S-ribosylhomocysteine lyase (LuxS) from Borreliella afzelii belongs to a family of bacterial enzymes that produce the precursor of the signal autoinducer-2. The site considered here is a set of strands, bordered by helices and loops, where aromatic and aliphatic side chains lie among charged ones.

The target sequence is: MKKITSFTIDHTKLNPGIYVSRKDTFENVIFTTIDIRIKAPNIEPIIENAAIHTIEHIGATLLRNNEVWAEKIVYFGPMGCRTGFYLIIFGNYESKDLIDLISWLFSEIVNFSEPIPGASHKECGNYKEHNLDMAKYESSKYLQILNNIKEENLKYP

The starting minibinder, of 84 residues, is: HSDAEELADLRRRARQLRKLFAKTMAELDEGRNDISGELPDDEAAAVLDRHRDNIPERPLRALLRDALGDRGASIVINAIFRGQ

Folding the sequences together gives this model.
Amino acid sequence: MKKITSFTIDHTKLNPGIYVSRKDTFENVIFTTIDIRIKAPNIEPIIENAAIHTIEHIGATLLRNNEVWAEKIVYFGPMGCRTGFYLIIFGNYESKDLIDLISWLFSEIVNFSEPIPGASHKECGNYKEHNLDMAKYESSKYLQILNNIKEENLKYP
Amino acid sequence: HSDAEELADLRRRARQLRKLFAKTMAELDEGRNDISGELPDDEAAAVLDRHRDNIPERPLRALLRDALGDRGASIVINAIFRGQ
């Protein structure tokens, strides 16, 4: 029985970073699942739900409008543990290939000054749970890691 | 060689790819380590429904066209986004 990569990782040793969680193949189709790990699990406080929700909505909008990557991204959503996000990309990628995309994404969130996309009660079932200030705070902390990225931020321990 | 056999094969392949996508999300999302087979149809549908808002329809359709052609892509997209 083959275990999926995310369930065999020692989360007590996992740093913030960008990781390939798994690759899936069906005939000639490859999906690469990226672990966007914003917080060190079990060491740092988790991201509050309102900030998660804000990053989710802004991030989805930004990724959908990215001219290079929009047509390859087929999933962007938060982890149940609230320490990061998963991104699923059509194609065969390594962590280092995504550094520029992820750095751009969180830089745009840090600098975001418009109404949060999909935040109205017509667009979102929980429209009151957004926190842009905390989304920016978490994004800026993560960018500090990305700006000084090392192998331990790109390979599971 | 028959059109009916080709359509049946396409429907089977579309179902398999949809279920692989659902299984990927289920395993990322839940503390599951069940990799021994397909998700049951009702479980795959439930997982995809739970994650539907995180799946951009247009890029997924384009990817599915490359793998399954227009008809196969429509089968998967309709199952995910239109309850079919």

All structures and changes in binding described here are predicted, not measured.

At the start, binder helix 1 lies across the strands, setting Leu17 against target Phe26 and Phe31, Phe21 against target Val74 and Ile88, and Glu27 in a salt bridge with target Arg22. Asn54 of helix 2 hydrogen-bonds to the backbone of target Phe76, while helix 3 reaches target Glu71 and Phe90. Each design is made from the best one so far, called the parent, and every change is in the binder.

Consider Leu17Phe+Leu28Ile. Relative to the starting design, predicted affinity is slightly raised. Both positions are in helix 1. Phe17 keeps the leucine's contact with target Phe26 but gives up Phe31, and Ile28 meets target Thr33 and Tyr86 as its predecessor did. The contacts do not explain the small gain. This design becomes the parent.

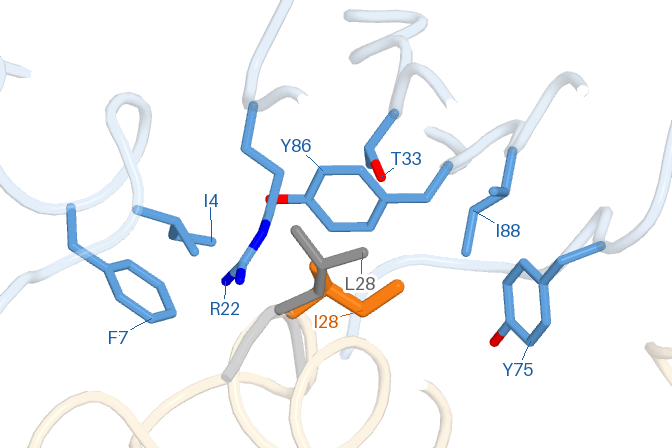
Leu28Ile, with the old side chain in gray, the new one in orange, and target residues including Thr33, Tyr75 and Tyr86 in blue. Only one of the repeated predictions is pictured each time, with dashes for its possible hydrogen bonds; the text follows the consensus of the predictions, so the two can differ.

Against the target, the Arg13His+Met25Trp+Glu27Arg form is predicted to perform far worse than the parent. These helix 1 positions had supplied salt bridges to target Glu27 and Arg22 and packing against target Tyr75. The variant cannot be placed reliably, so its contacts are unknown, but lost charge pairing, repulsion from target Arg22 and tryptophan's bulk are all plausible causes. The parent stays.

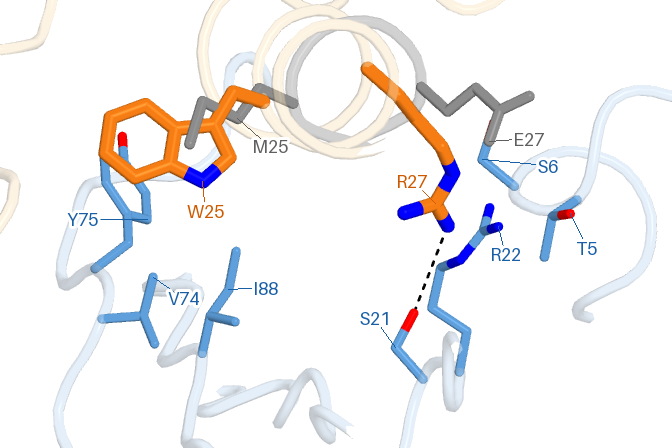
Glu27Arg and Met25Trp, with target residues including Arg22 and Tyr75.

What Gln16Val+Asn33Met does to modelled binding is improve it slightly. In helix 1, Gln16 only grazes target Phe26, whereas valine rests a nonpolar surface against the ring. Loop residue 33 trades target Phe7 for Ser6, Arg22 and Tyr86. Either change could supply the benefit, and both are carried forward.

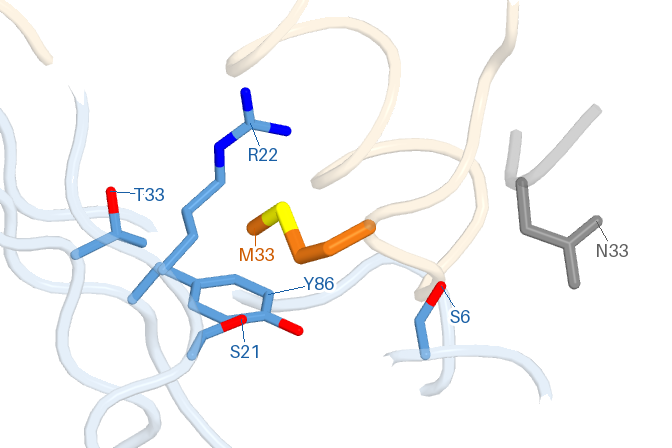
Asn33Met near target Ser6, Arg22 and Tyr86, with the old binder laid onto the new pose.

Engineered into the parent, Ile28Phe+Asn54Tyr greatly loosens predicted binding. Tyr54 keeps a hydrogen bond to target Glu56 but loses those that asparagine made to the Phe76 backbone. The larger Phe28 leaves target Tyr75 and reaches toward Ile4 and Arg22. The whole binder shifts, and its His51 also parts from target Tyr75. Added bulk probably disturbs a close fit along the strand, though neither ring can be blamed alone. Both are discarded.

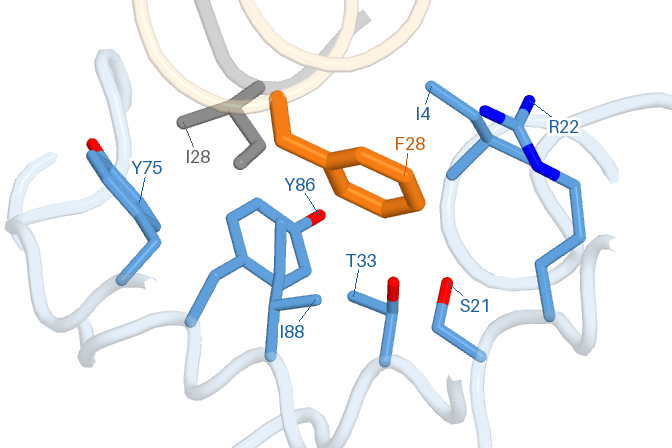
Ile28Phe among target Ile4, Arg22, Thr33, Tyr75 and Tyr86.

For Leu20Thr+Phe21Val+Ile28Met, binding is expected to deteriorate sharply. Thr20 loses the leucine's contact with target Phe31, and Val21 touches that ring instead of target Val74, which binder Pro56 and Leu60 also leave. Met28 still lies against target Tyr75 and Tyr86. The likeliest cost is the loss of hydrophobic volume in the middle of helix 1, and the parent is retained.

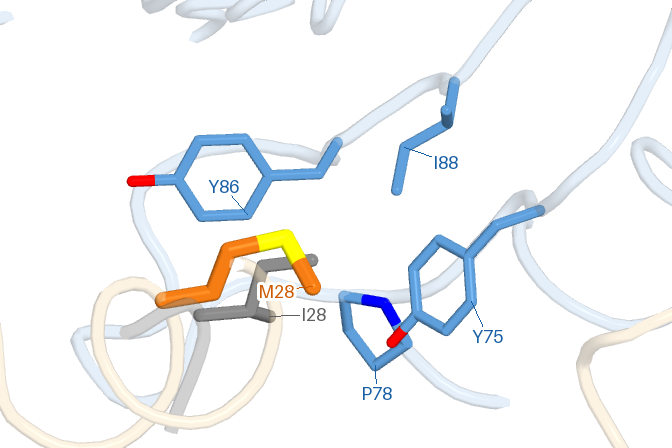
Ile28Met beside target Tyr75, Pro78, Tyr86 and Ile88.

Versus the parent, Glu27Gln+Met33Glu is computed to bind about equally well. Gln27 replaces the salt bridge to target Arg22 with a hydrogen bond. Glu33 leaves the methionine's partners to pair with target Lys3 and hydrogen-bond to the Phe7 backbone. The new polar contacts may simply offset what is given up, and neither change is kept.

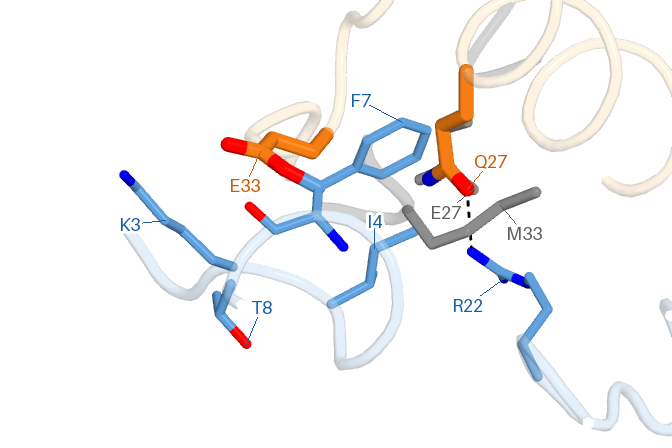
Met33Glu and Glu27Gln near target Lys3, Phe7 and Arg22, with the old binder laid onto the new pose.

Consider next Ile28Gln+Met33Asp. Predicted affinity is neither appreciably raised nor lowered. Gln28 loses target Tyr75 but hydrogen-bonds to Ser21 and Tyr86, while the short Asp33 settles against target Phe7. The hydroxyl groups around binder position 28 apparently accommodate an amide about as well as a hydrocarbon. The parent stands.

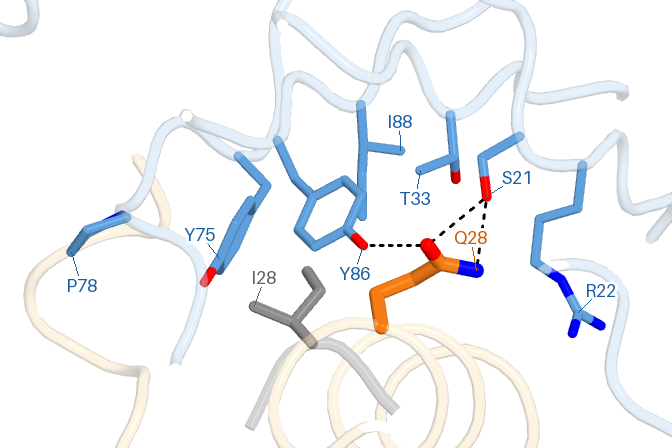
Ile28Gln among target Ser21, Thr33, Tyr75 and Tyr86.

The Glu27Gln+Leu63Met form performs on a par with the parent in the prediction. Gln27 again hydrogen-bonds to target Arg22, and in helix 3 methionine touches target Phe90 just as leucine does. Each change preserves the polar or nonpolar character of its contact, which may explain the lack of effect. Neither is adopted.

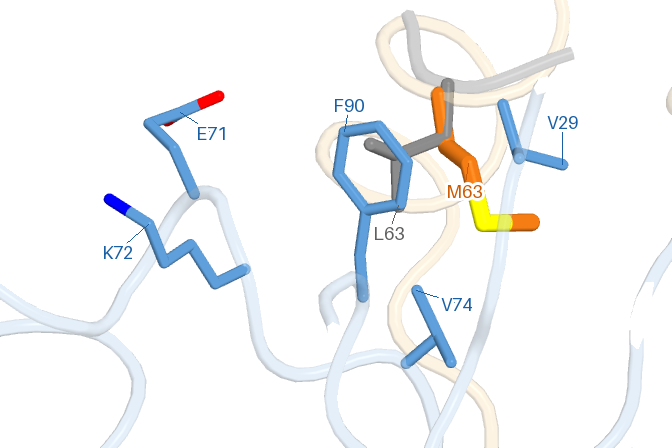
Leu63Met near target Val29, Val74 and Phe90.

What Asp29Val+Pro56Ser+Pro59Gly does to predicted binding is plainly improve it. In helix 1, an aspartate that hardly reaches target Gly80 becomes a valine resting on target Tyr75. In the loop before helix 3, Pro56 only packed against target Val74. Serine, which has the backbone NH that proline lacks, forms a main-chain hydrogen bond with that residue and also bonds to the backbone of target Ile73. Gly59 largely gives up the proline's contact with target Glu71. The new backbone pairing is an attractive explanation, although no design isolates it. All three changes pass into the new parent.

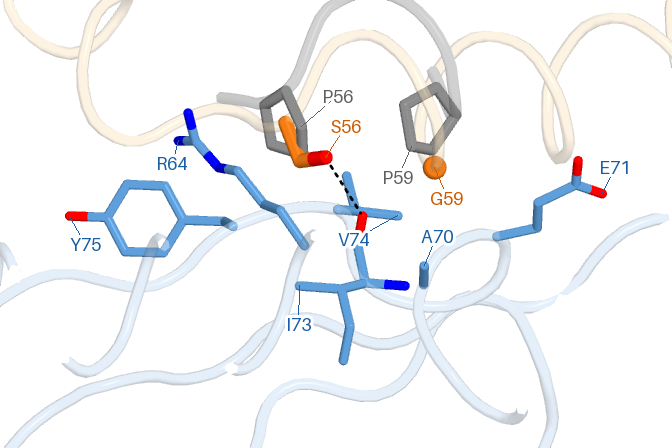
Pro56Ser and Pro59Gly beside target Arg64, Glu71, Ile73 and Val74.

Introduced into this parent, Phe21Ile+Glu27Trp loosens modelled binding. Ile21 keeps target Phe31 but no longer spans to Val74, and Trp27 lies against target Ile4 and Arg22 without the salt bridge. As with valine earlier, a smaller residue at 21 may leave the hydrophobic patch underfilled, though the tryptophan could share the cost. The design is set aside.

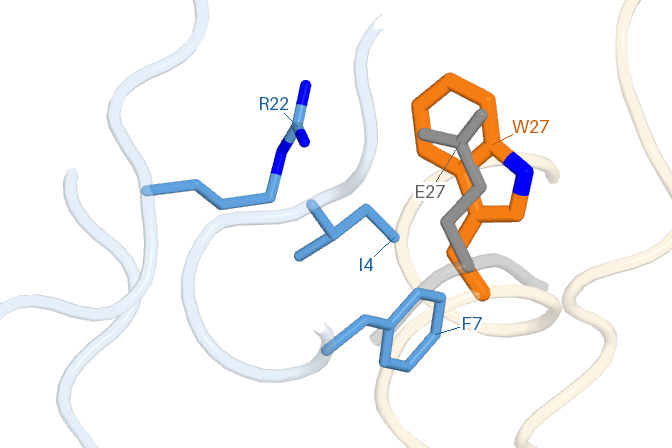
Glu27Trp with target Ile4, Phe7 and Arg22.

For Ile28Glu+Asp66Ala, predicted binding persists essentially unchanged. Glu28 exchanges packing against target Tyr86 for a salt bridge to Arg22 and a hydrogen bond to Ser21, perhaps just repaying the cost of removing water from its charge. In helix 3, Ala66 loses target Val29 but keeps Phe90 and the main-chain hydrogen bond to Asn28. The parent remains.

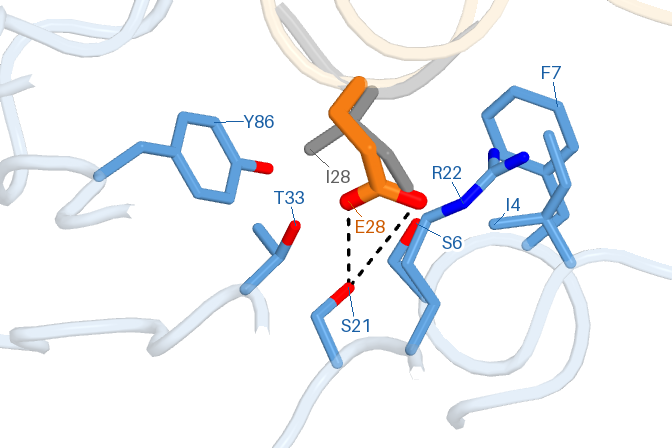
Ile28Glu among target Ser21, Arg22, Thr33 and Tyr86.

Versus the parent, Thr24Ile+Glu27Gln is expected to bind about as well. In helix 1, Ile24 forfeits the threonine's hydrogen bond to target Asp24 and instead packs against target Arg22, Asp24 and Phe31. Gln27 once more hydrogen-bonds to the arginine. Extra packing may compensate for the missing hydroxyl, and the changes are not retained.

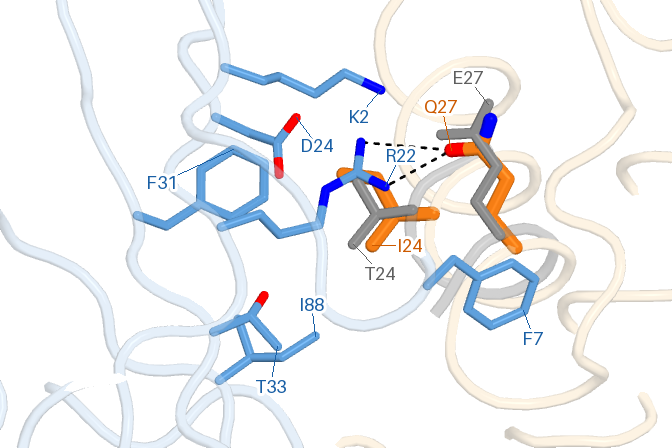
Thr24Ile and Glu27Gln near target Arg22, Asp24 and Phe31.

Consider Thr24Gln+Arg58Asn+Leu63Asn. Relative to the parent, computed affinity is lowered. Gln24 preserves a hydrogen bond to target Asp24 and adds one to Thr33, so suspicion falls on helix 3. There, Asn58 loses the arginine's salt bridge to target Glu71 and finds no stable partner. Asn63 bonds to the backbone of target Glu71 but withdraws from target Val29 and Phe31, a nonpolar surface ill suited to an amide. The parent is kept.

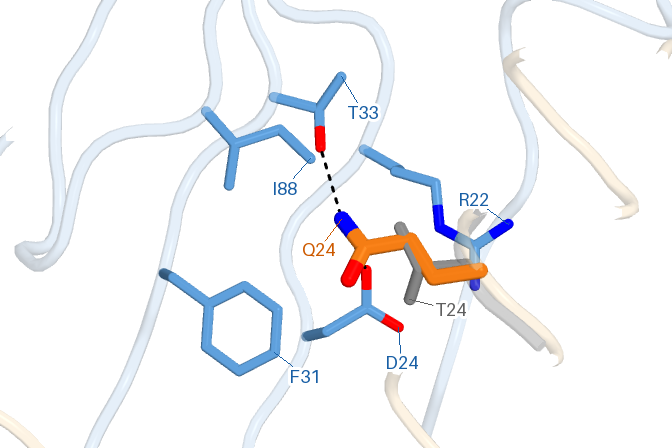
Thr24Gln among target Arg22, Asp24, Phe31 and Thr33.

Against the target, the Met25Leu+Glu27Gln form is predicted to match the parent. Leucine takes over the methionine's packing against target Tyr75, and Gln27 makes its usual hydrogen bond to target Arg22. The tyrosine seems content with either medium-sized hydrophobic neighbor. Nothing is carried forward.

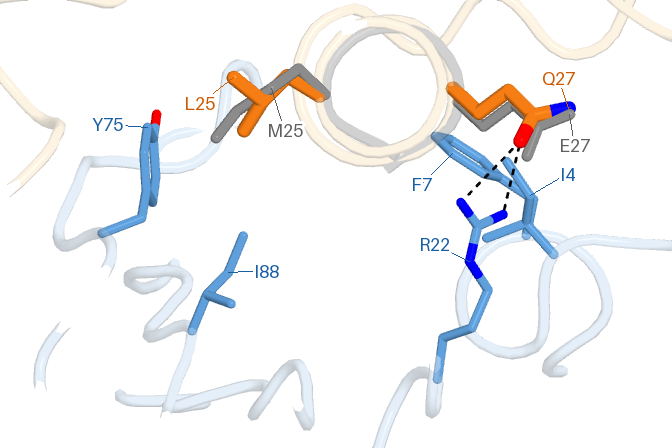
Glu27Gln and Met25Leu with target Ile4, Arg22 and Tyr75.

What Thr24Ile+Met33Glu+Ser56Gln does to modelled binding is essentially nothing. Ile24 again trades a hydrogen bond for packing, and Glu33 touches target Phe7 as methionine does in this parent. Gln56 loses the bond to target Ile73 and gains one to Arg64, while its main-chain pairing with Val74 survives. That pairing may matter more than the serine side chain. The parent is unchanged.

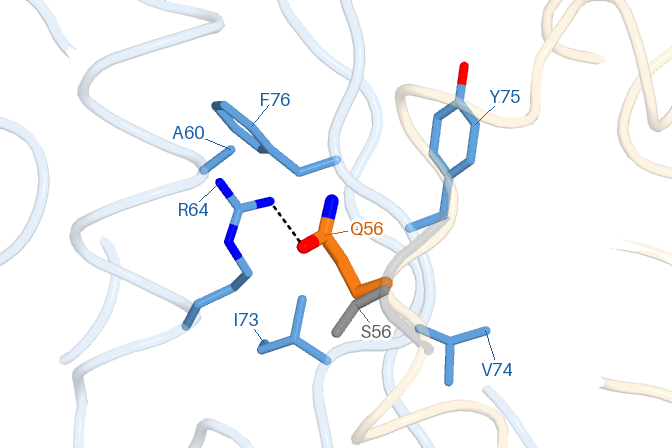
Ser56Gln beside target Arg64, Ile73, Val74 and Tyr75.

Built into the parent, Ile55Met+Ala62Met roughly preserves predicted binding. Loop residue 55 bonds to target Arg64 through its backbone with either side chain. In helix 3, Met62 meets target Glu71 and Phe90, as alanine already does. The longer side chains find no new partners and are not kept.

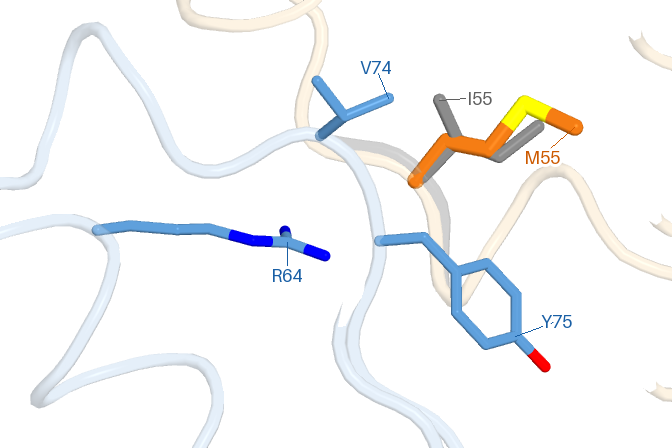
Ile55Met near target Arg64, Val74 and Tyr75.

For Thr24Phe+Leu63Phe, binding is predicted to deteriorate. Phe24 abandons target Asp24 and Phe31 for Arg22, Thr33 and Ile88, while Phe63 extends the leucine's contacts to target Phe26 and Ile30. Meanwhile binder Leu20 and Phe21 lose target Phe31, and the salt bridge to target Arg22 breaks. The rings seem to win their contacts by displacing their neighbors, and the parent stays.

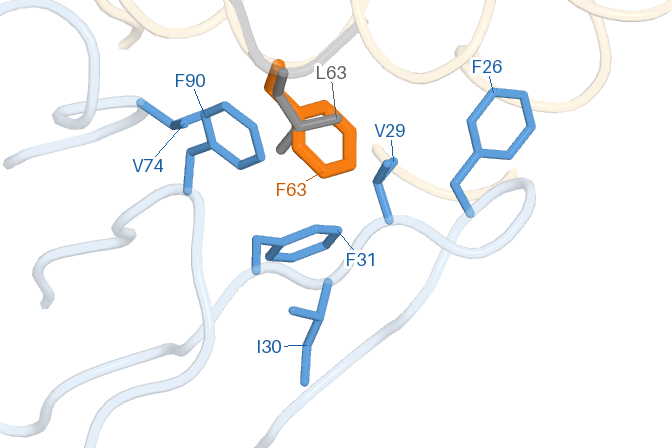
Leu63Phe among target Phe26, Val29, Ile30, Phe31 and Phe90.

Versus the parent, Thr24Ile+Ser56Gln+Ala62Glu binds about equally well in the model. Ile24 and Gln56 behave as before, with the backbone bond to target Val74 intact. Glu62 keeps the alanine's contacts but brings a negative charge close to target Glu71. No net penalty is evident, possibly because solvent screens the pair. These changes are not adopted.

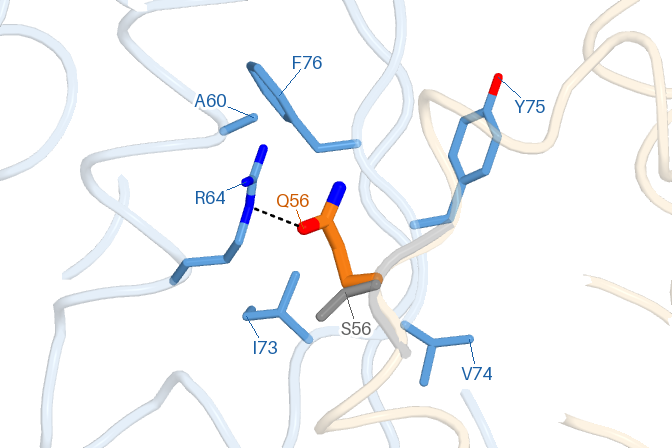
Ser56Gln with target Arg64, Ile73, Val74 and Tyr75.

The best design overall is Gln16Val+Leu17Phe+Leu28Ile+Asp29Val+Asn33Met+Pro56Ser+Pro59Gly. It is predicted to bind far better than the start, and its interface is modelled with confidence.

Its sequence is: HSDAEELADLRRRARVFRKLFAKTMAEIVEGRMDISGELPDDEAAAVLDRHRDNISERGLRALLRDALGDRGASIVINAIFRGQ

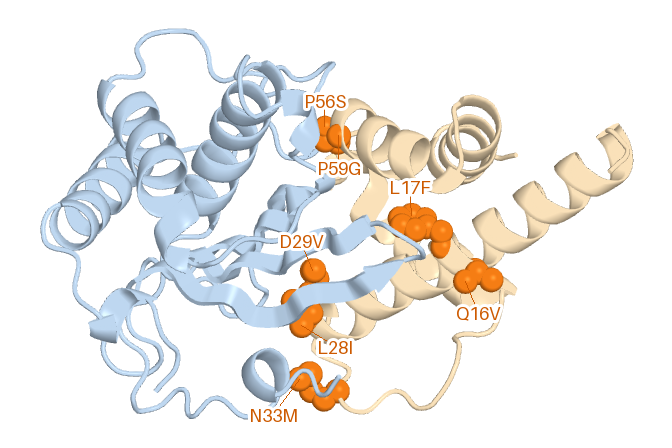
The final complex, with the target in pale blue, the binder in pale orange, and side chains that differ from the start as orange spheres.

The predictions favor a binder that covers this target's nonpolar surface with hydrophobic side chains of fitted size. Binder Val16, Phe17 and Leu20 gather around target Phe26, and binder Phe21 spans target Phe31 and Val74. Binder Met25 and Val29 rest on target Tyr75, while binder Leu63 meets target Val29, Phe31 and Phe90. The favored design also bonds to the target's strand backbone, through Asn54 and a residue at 56 with a free NH, either serine or glutamine. Its Arg13 and Arg58 pair with target Glu27 and Glu71.

Other binder positions allow more choice. Position 27 takes glutamate or glutamine opposite target Arg22, position 24 takes threonine or isoleucine, and positions 28 and 33 accept polar as well as aliphatic residues. With the caution that every change is tested in combination, the predictions disfavor shrinking binder Leu20 and Phe21, putting asparagine at 58 and 63, and removing the charge at 13 while reversing that at 27. They also disfavor the designs that introduce large aromatic rings at 24, 25, 27, 28, 54 or 63, even where those rings touch more of the target.